Nanobody substitutions against an EthD domain-containing protein

The target is a bacterial EthD domain-containing protein.

Target sequence: MIHQFILAAPKPGMTAQEFQDYWVDVHAVKYAAKIPQIRKYLVDTRVETGADFGTPALPHQGIAEIWLADGEEQLASLQTEEFLQGARLDEPNWAAFWQTIVVDTTAYEVIPGPALAKGQDWVKLTVLMKRRPGLGLEEYRKRTLGGYASVVGATPGLRRYLHAHTVDGAYVFGEAGFDSVEQLWFDDVEALKEALRSPYFTGQVAAARDEVADPKYVFSLAVKENWIIGPEAR

Starting nanobody, numbered sequentially along its chain: QVQLVETGGGLVQPGGSLRLSCTASGFIFNINYITWYRQAPGKQRELVAVISISYDVTNYTDSVRGRFTISRDNTKNMVYLQMNSLKPEDTAVYYCNVYWNYSWGQGTQVTVSS

Backbone model:
């Protein structure tokens, strides 16, 4: 399956809570979930933790994760009545669509965790990264699944760890917005905050990240998962 | 914002060929799909071809299927529309655009005339 990340920000005048409620309760169920090609659909809602890192802070208040069988089904999904006359037309009602970030990825499971289920209260840290200037893309991809992943994987309290590389096709105009997206699961907000404030995360993990990532393009969001379709594919 | 520039139009005889190019500048975070549209005088703008940038998957309107080919070249940072077996009915201004861009560029004129 292909795995797409879609970061969205509230339209002007909408609070973060209004935006998140509309996305989860209205947009996702009434419109986006109707698109036949979507096999799994997850809306991550941002949680304020005070532990976020990266510069500059992103205005985005949630992430859609969408799984489709392949690129042909992804293209077909955008030509459906459910998209063209539904989800697409609804976007101006809730999103600052000119700020939307889309990352198409190949995901790698670094640490398999307990089975995902609806209604779990896990908190997930999502980190967007871009390779350091002077580091080649192939070398970045090797290091982020190698020594970098090993260091991150030893983070205290980490339950699940997934690292996703931006697909080759996204570089058609010479450069992509981000080279990878990674996800770290913790038991709750307090576990996440303890991990991110630990000497290990602020020391070893930060140092490992500095060796592969451009510090100007490291962004993090702590989120909670809201499954719309899944966790099992339909 | 992404700015897309169309080039490669011109005058060609029926049965001839042209290759249109689409290049991007500016903010590129939202380039997922490139669509070629065309608009003939007095007609509505219509979809011609679309390519998924990430997966290199293509689709076409029926009137051009088998004659037109949309493609990308990552080494040249370009998207192309190769137009073969051109007919007078293909005469139009051709535009490329992305999924999230609601404004149109200047386009490139294609004229098929004997």
């Amino acid at each position: 399956m292909i795995h797409q990340f879609i970061l969205a920000a509230p339209k002007p005048g909408m609070t973060a809570q209004e935006f998140q409620d509309y996305w989860v309760d209205v947009h996702a169920v009434k419109y986006a979930a109707k698109i036949p090609q979507i096999r799994k659909y997850l809306v991550d809602t941002r949680v304020e933790t005070g532990a976020d890192f990266g510069t500059p802070a992103l205005p985005h208040q949630g992430i859609a994760e969408i799984w489709l069988a392949d690129g042909e089904e992804q293209l077909a999904s955008l030509q459906t009545e459910e998209f063209l006359q539904g989800a697409r037309l609804d976007e101006p009602n809730w999103a600052a669509f000119w700020q939307t970030i889309v990352v198409d990825t190949t995901a790698y499971e670094v640490i398999p965790g307990p089975a995902l289920a609806k209604g779990q209260d896990w908190v997930k840290l999502t980190v967007l990264m871009k390779r350091r200037p002077g580091l080649g893309l192939e070398e970045y991809r090797k290091r982020t699944l190698g020594g970098y992943a090993s260091v991150v994987g030893a983070t205290p309290g980490l339950r699940r760890y997934l690292h996703a590389h931006t697909v080759d096709g996204a570089y058609v105009f010479g450069e992509a917005g981000f080279d990878s997206v990674e996800q770290l699961w913790f038991d709750d907000v307090e576990a996440l905050k303890e991990a991110l404030r630990s000497p290990y995360f602020t020391g070893q993990v930060a140092a490992a990240r500095d060796e592969v990532a451009d510090p100007k393009y490291v962004f993090s969001l702590a989120v909670k998962e809201n499954w719309i379709i899944g966790p099992e594919a339909r | 914002q992404v700015q897309l520039v169309e080039t490669g139009g011109g005058l060609v005889q029926p049965g001839g060929s042209l290759r249109l190019s689409c290049t991007a500048s500016g903010f590129i975070f939202n380039i997922n799909y490139i669509t070629w549209y065309r608009q003939a005088p007095g007609k509505q703008r219509e979809l011609v071809a679309v390519i998924s940038i990430s997966y290199d998957v293509t689709n076409y309107t029926d009137s051009v299927r088998g004659r037109f080919t949309i493609s990308r070249d990552n080494t040249k940072n370009m998207v192309y529309l190769q137009m073969n077996s051109l007919k007078p009915e293909d005469t139009a201004v051709y535009y490329c655009n992305v999924y999230w861009n609601y404004s149109w560029g200047q386009g490139t004129q294609v004229t098929v005339s004997s």

None of these binders has been made or assayed, so all structures and outcomes are computed predictions.

1. Q: How does the starting binder respond to changing tyrosine 33 to leucine in CDR1 and valine 57 to threonine in CDR2? A: The variant is superior by the score and becomes the incumbent. Leu33 keeps the packing against target Leu75 and Leu78 but gives up a hydrogen bond to target Gln74, which binder Ser52 now supplies. Thr57 retains valine's contacts with target Gly71, Glu72 and Leu75 and adds a hydrogen bond to the Gly71 backbone. Its hydroxyl plausibly helps, though neither substitution is tested alone.

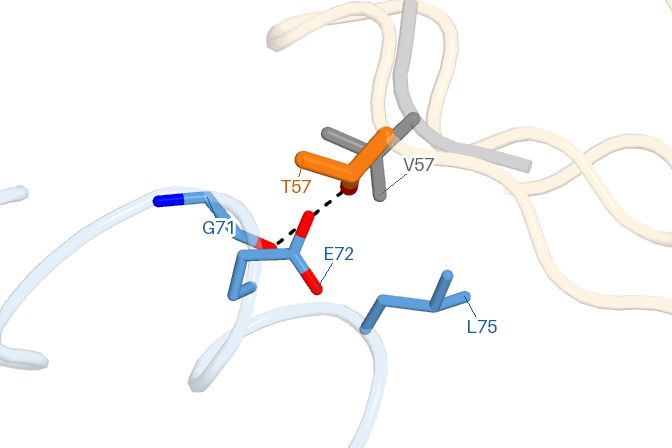
Valine 57 to threonine, with the old side chain gray, the new one orange, and target Gly71, Glu72 and Leu75 blue. Each close-up shows one of several predicted models, with close polar atoms joined by dashes; some don't hold up in repeat predictions, and the text doesn't count them.

2. Q: What follows from changing phenylalanine 29 to tryptophan in CDR1? A: By the score it is inferior, so the incumbent stays. The larger ring trades target Gly177 for Phe178. In the binder's framework, Val79 loses target Phe173 while Arg72 gains a hydrogen bond to the backbone of target Gly169. These exchanges offer no clear explanation.

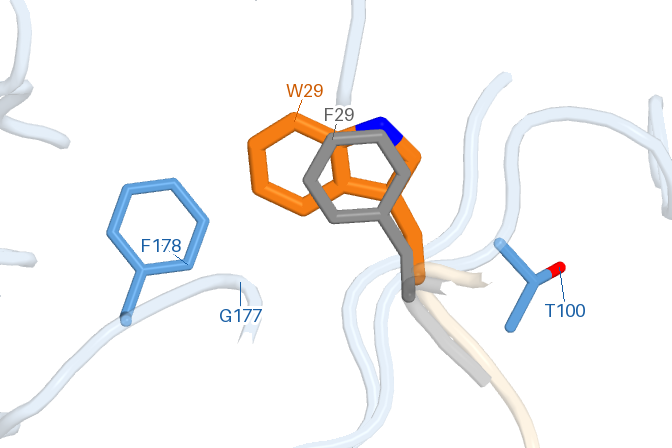
Phenylalanine 29 to tryptophan, with target Thr100, Gly177 and Phe178.

3. Q: What if phenylalanine 29 to tryptophan is paired with asparagine 32 to valine, also in CDR1? A: The pair is superior by the score, and both are kept. Trp29 now lies against target Ile101, Gly177 and Phe178. Asn32 only grazed the target, whereas Val32 packs against its Val102. Since tryptophan alone was inferior, valine makes the difference here, probably by matching a nonpolar surface with a nonpolar side chain.

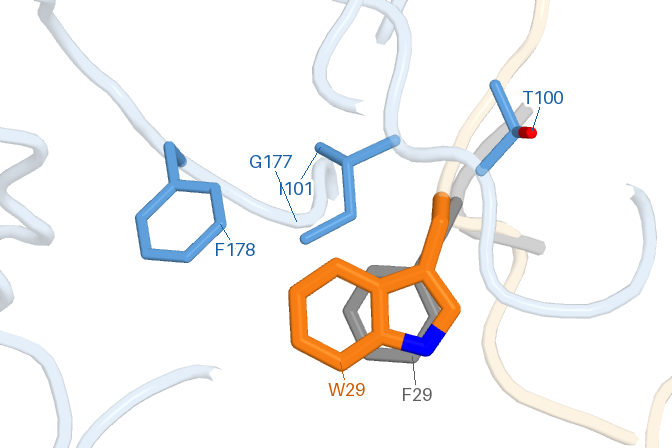
Phenylalanine 29 to tryptophan, with target Thr100, Ile101, Gly177 and Phe178.

4. Q: How do leucine 33 to methionine and isoleucine 34 to leucine fare in CDR1? A: Together they are inferior by the score and are dropped. Met33 reaches the same target residues as leucine, Leu75 and Leu78, while Leu34 keeps target Phe173 but loses Val172. The cost could come from methionine's flexibility or from the altered branching at position 34.

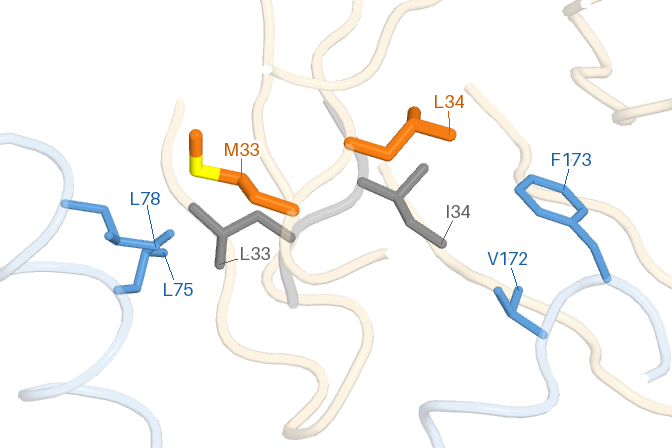
Leucine 33 to methionine and isoleucine 34 to leucine, with target Leu75, Leu78, Val172 and Phe173.

5. Q: What is the effect of tyrosine 55 to phenylalanine in CDR2? A: This variant is superior by the score and replaces the incumbent. Hydrogen bonds to the backbone of target Ile2 and Leu68 disappear, as does contact with Asp70, but the ring keeps target Ile2, Gly71 and Gln74 and adds Asp104 and Val167. Removing the hydroxyl may let it settle more snugly. In CDR1, Phe27 moves onto target Gln99 and Thr100, and Trp29 forms a backbone-to-backbone hydrogen bond with target Val102.

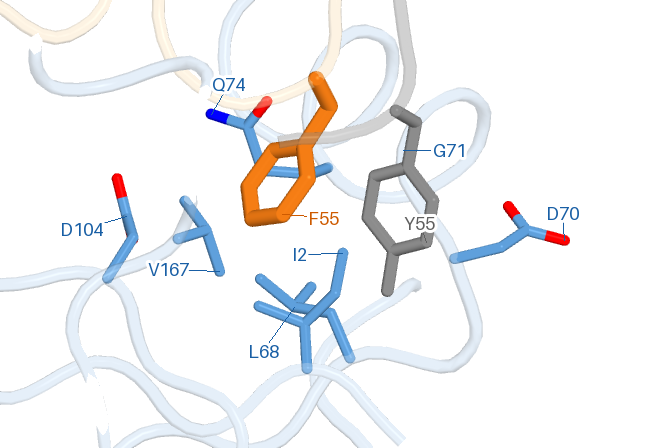
Tyrosine 55 to phenylalanine, with target Ile2, Leu68, Asp70, Gly71, Gln74, Asp104 and Val167.

6. Q: How does valine 32 to isoleucine in CDR1 compare? A: It is far inferior by the score, and valine stays. Ile32 keeps target Leu78 and Val102 and also touches Gln74. However, binder Phe27 leaves target Gln99 and Thr100, and binder Trp29 loses its backbone bond. One extra carbon may be enough to push the loop out of place.

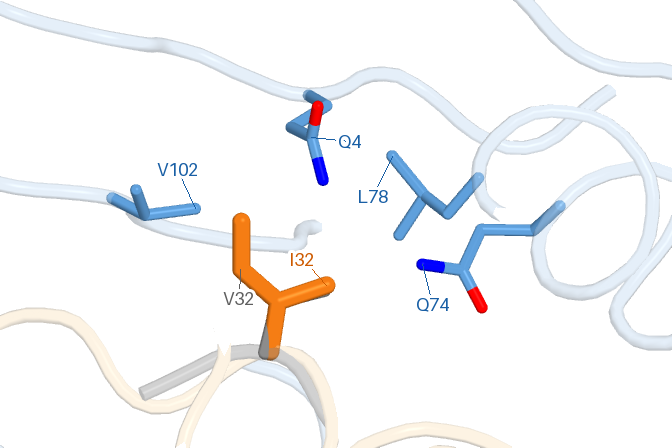
Valine 32 to isoleucine, with target Gln4, Gln74, Leu78 and Val102.

7. Q: What comes of serine 54 to asparagine in CDR2? A: The result is inferior by the score and is set aside. Asn54 preserves serine's hydrogen bond to target Asp104, adds packing with target Val167, Gly169 and Ala170, and bonds to the Ala170 backbone. Meanwhile binder Phe27 loses target Gln99 and Thr100, and binder Val32 loses target Leu78. The local gains seem to come at the expense of CDR1.

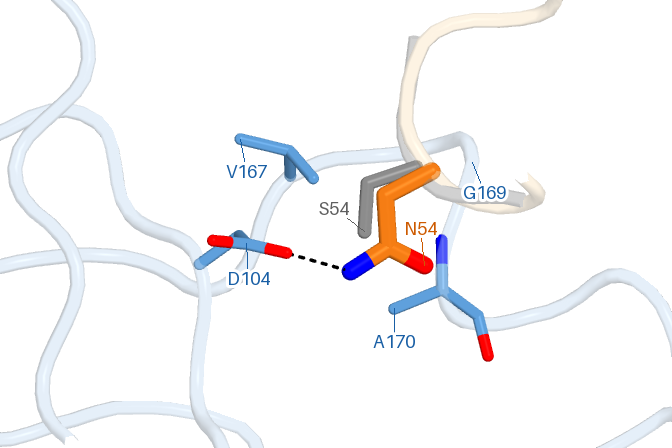
Serine 54 to asparagine, with target Asp104, Val167, Gly169 and Ala170.

8. Q: What happens with isoleucine 53 to threonine in CDR2 and tyrosine 99 to arginine in CDR3? A: By the score the variant is far inferior, and neither is kept. Thr53 abandons the hydrophobic target residues Val172 and Phe173 for packing and a backbone bond with Gly169. Arg99 still touches target Phe83 and adds a salt bridge to Glu91, but binder Trp29 loses its backbone bond. The new polar contacts apparently cannot repay the losses, though the blame cannot be divided between the substitutions.

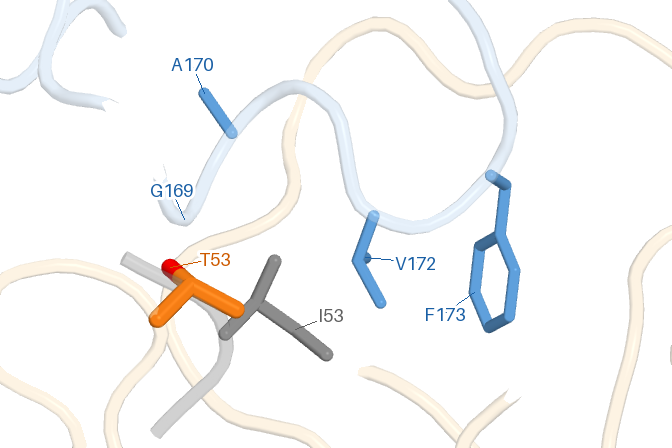
Isoleucine 53 to threonine, with target Gly169, Ala170, Val172 and Phe173.

9. Q: Where do phenylalanine 55 to isoleucine and threonine 58 to serine, both in CDR2, leave the design? A: They leave it inferior by the score, so the incumbent stands. Ile55 touches only target Asp70 and Gly71, giving up Ile2, Gln74, Asp104 and Val167. Binder residue 58 merely brushes target Leu75 in either form, so losing the ring is the likelier cause, although it is not isolated.

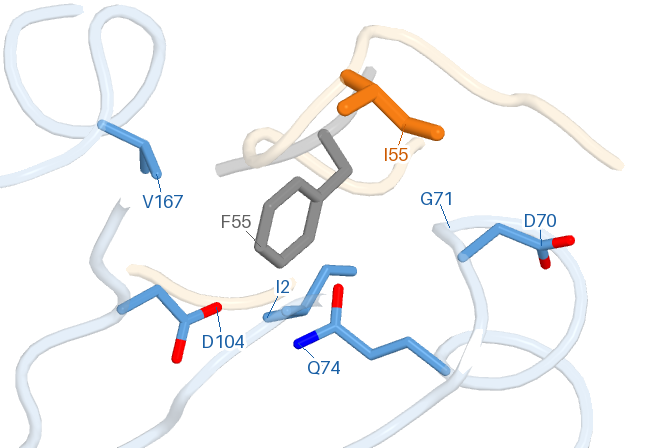
Phenylalanine 55 to isoleucine, with target Ile2, Asp70, Gly71, Gln74, Asp104 and Val167.

10. Q: How does CDR2 respond to isoleucine 53 to phenylalanine with phenylalanine 55 to leucine? A: The combination is far inferior by the score and is discarded. In the incumbent, Ile53 rests on target Val172 and Phe173, and Phe55 fills the site around target Ile2. The variant cannot be placed reliably on the target, so there are no new contacts to explain the outcome.

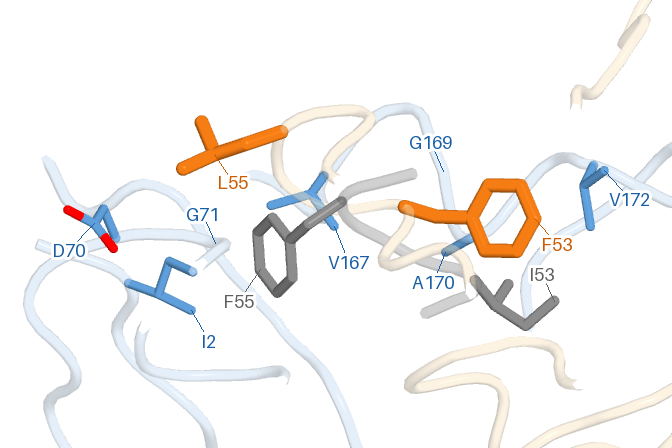
Isoleucine 53 to phenylalanine and phenylalanine 55 to leucine, with target residues including Ile2, Gly71, Val167 and Val172.

11. Q: What does tyrosine 99 to isoleucine do in CDR3? A: It proves superior by the score and is carried forward. Ile99 keeps the contact with target Phe83 and adds a backbone hydrogen bond to target Arg88. Next to it, binder Trp100 gains packing against target Glu91 and Phe97. A smaller, branched hydrophobic side chain may let the loop sit closer.

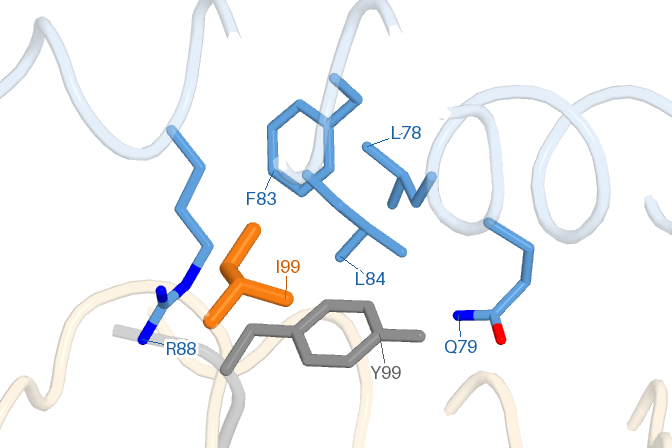
Tyrosine 99 to isoleucine, with target Leu78, Gln79, Phe83, Leu84 and Arg88.

12. Q: How do valine 50 to isoleucine in CDR2 and asparagine 101 to glutamine in CDR3 perform? A: They are far inferior by the score, leaving the incumbent in place. Ile50 keeps target Leu75 and adds Gln79, while Gln101 makes the same backbone bond to target Arg88 as asparagine. Yet binder Phe27 loses target Gln99 and Thr100, and binder Trp29 loses its bond to target Val102. Added bulk at either position may disturb the fit at a distance.

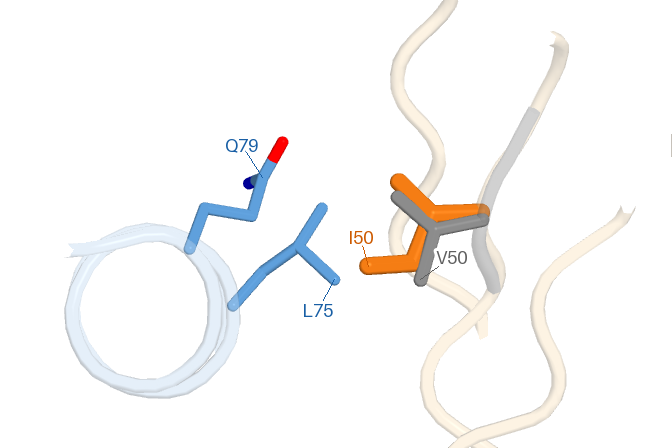
Valine 50 to isoleucine, with target Leu75 and Gln79.

13. Q: What about isoleucine 31 to tryptophan in CDR1? A: The score marks it as far inferior, and isoleucine remains. Both residues make only glancing contact with target Phe173, so the large ring adds no real packing. Nearby, binder Phe27 slips off target Gln99 and Thr100, and binder Trp29 loses its backbone bond. This suggests that the loop distorts to accommodate the ring.

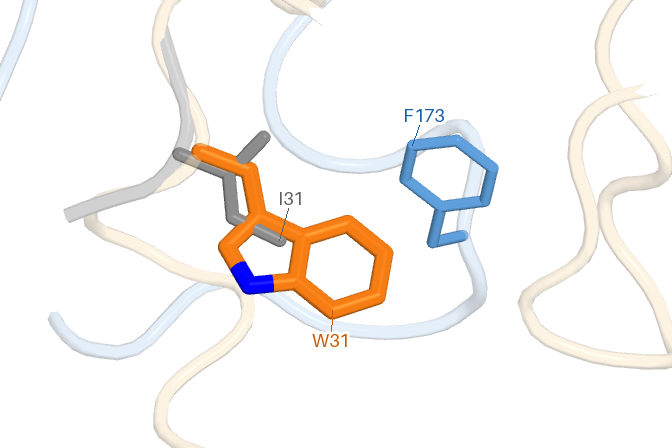
Isoleucine 31 to tryptophan, with target Phe173.

14. Q: What results from tyrosine 102 to alanine in CDR3? A: The variant is inferior by the score and is not adopted. Binder Tyr102 hydrogen-bonds to the backbone of target Arg88 and lies against target Arg88, Pro92 and Phe97. Alanine makes no lasting contact, presumably because its methyl group cannot reach that surface.

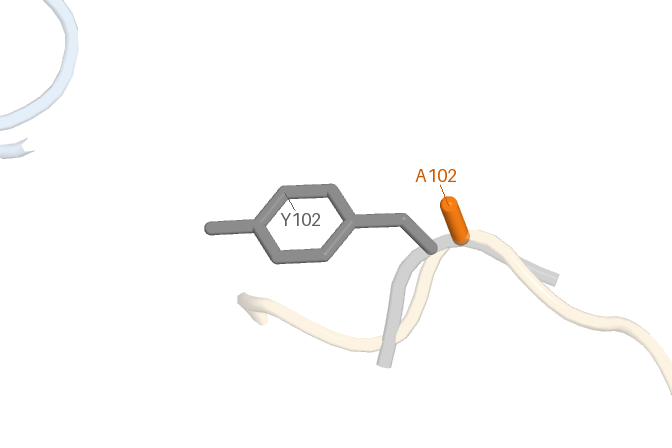
Tyrosine 102 to alanine, with the old binder laid onto the new pose and no target residue near enough to draw.

15. Q: What is the outcome of threonine 57 to phenylalanine in CDR2 with isoleucine 99 to tyrosine in CDR3? A: This pair is far inferior by the score and is rejected. The binder shifts on the target, and Phe57 keeps target Glu72 and Leu75 but loses both packing and the hydrogen bond at Gly71. Tyr99 still meets target Phe83 and bonds to Arg88. Restoring tyrosine undoes the gain of variant 11, and the size of the drop suggests that Phe57 adds a cost of its own.

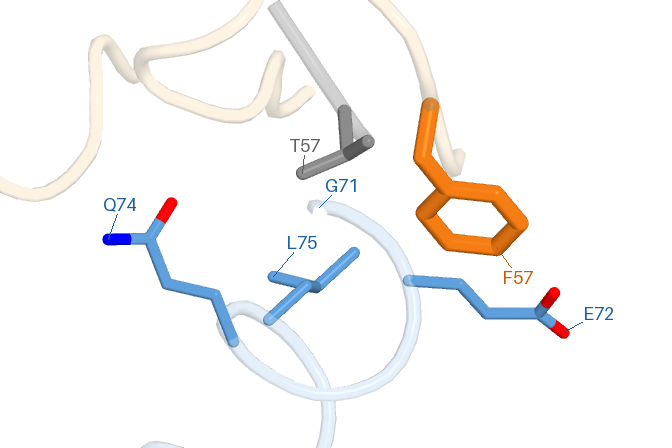
Threonine 57 to phenylalanine, with target Gly71, Glu72, Gln74 and Leu75.

16. Q: How does phenylalanine 55 to lysine in CDR2 turn out? A: Lysine is far inferior by the score, so phenylalanine stays. Lys55 retains target Ile2 and Gly71 but loses Gln74, Asp104 and Val167, forming no salt bridge despite the acidic residues nearby. The binder shifts, and its Trp29 loses the backbone bond. A flexible, charged chain appears to be a poor substitute for a flat nonpolar ring here.

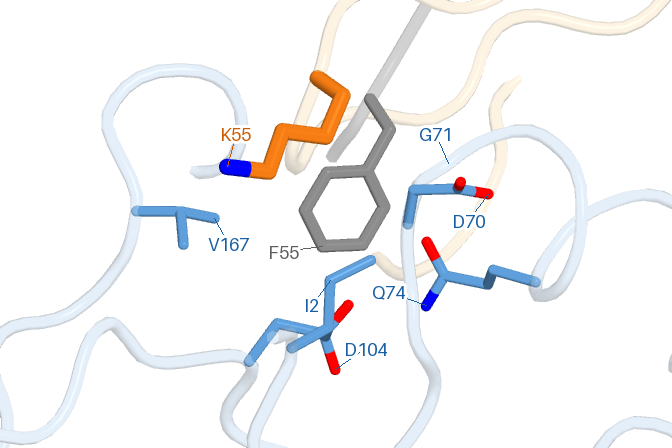
Phenylalanine 55 to lysine, with target Ile2, Asp70, Gly71, Gln74, Asp104 and Val167.

The best design overall is variant 11, which is far superior to the start by the score and has a confidently predicted interface. It carries phenylalanine 29 to tryptophan, asparagine 32 to valine, tyrosine 33 to leucine, tyrosine 55 to phenylalanine, valine 57 to threonine and tyrosine 99 to isoleucine.

Final sequence: QVQLVETGGGLVQPGGSLRLSCTASGFIWNIVLITWYRQAPGKQRELVAVISISFDTTNYTDSVRGRFTISRDNTKNMVYLQMNSLKPEDTAVYYCNVIWNYSWGQGTQVTVSS

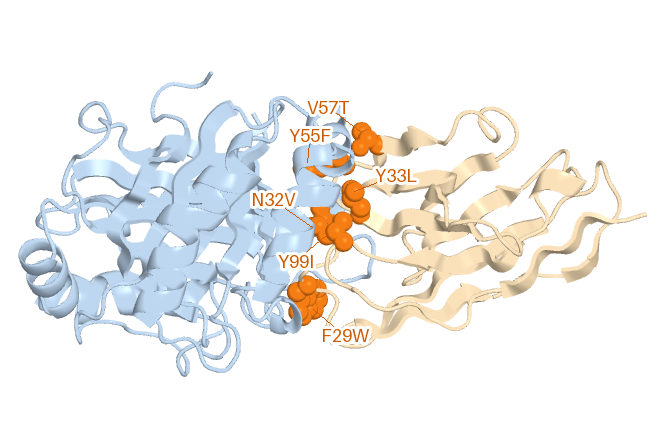
The whole final complex, with the target pale blue, the binder pale orange, and side chains that differ from the start as orange spheres.

Against this target, the predictions favor closely fitted hydrophobic side chains supported by a few hydrogen bonds. In CDR1 they favor a compact valine at 32 against target Val102, accompanied by Trp29, with Leu33 against target Leu75 and Leu78. In CDR2 they favor an aromatic ring without a hydroxyl at 55 and small hydroxyl-bearing residues at 54 and 57, which bond to target Asp104 and Gly71 respectively. Binder Ile53 on target Phe173 also seems worth keeping, though it is varied only in pairs. In CDR3 they favor isoleucine at 99 beside target Phe83 and tyrosine at 102 against target Arg88, Pro92 and Phe97.

The predictions disfavor extra bulk at binder positions 31, 32 and 54, lysine at 55, and removal of the ring at 102. Many inferior variants, including some that gain contacts locally, lose the packing of binder Phe27 against target Gln99 and Thr100 and the backbone bond between binder Trp29 and target Val102. The favored designs preserve that CDR1 arrangement, even when the substitution lies in another loop.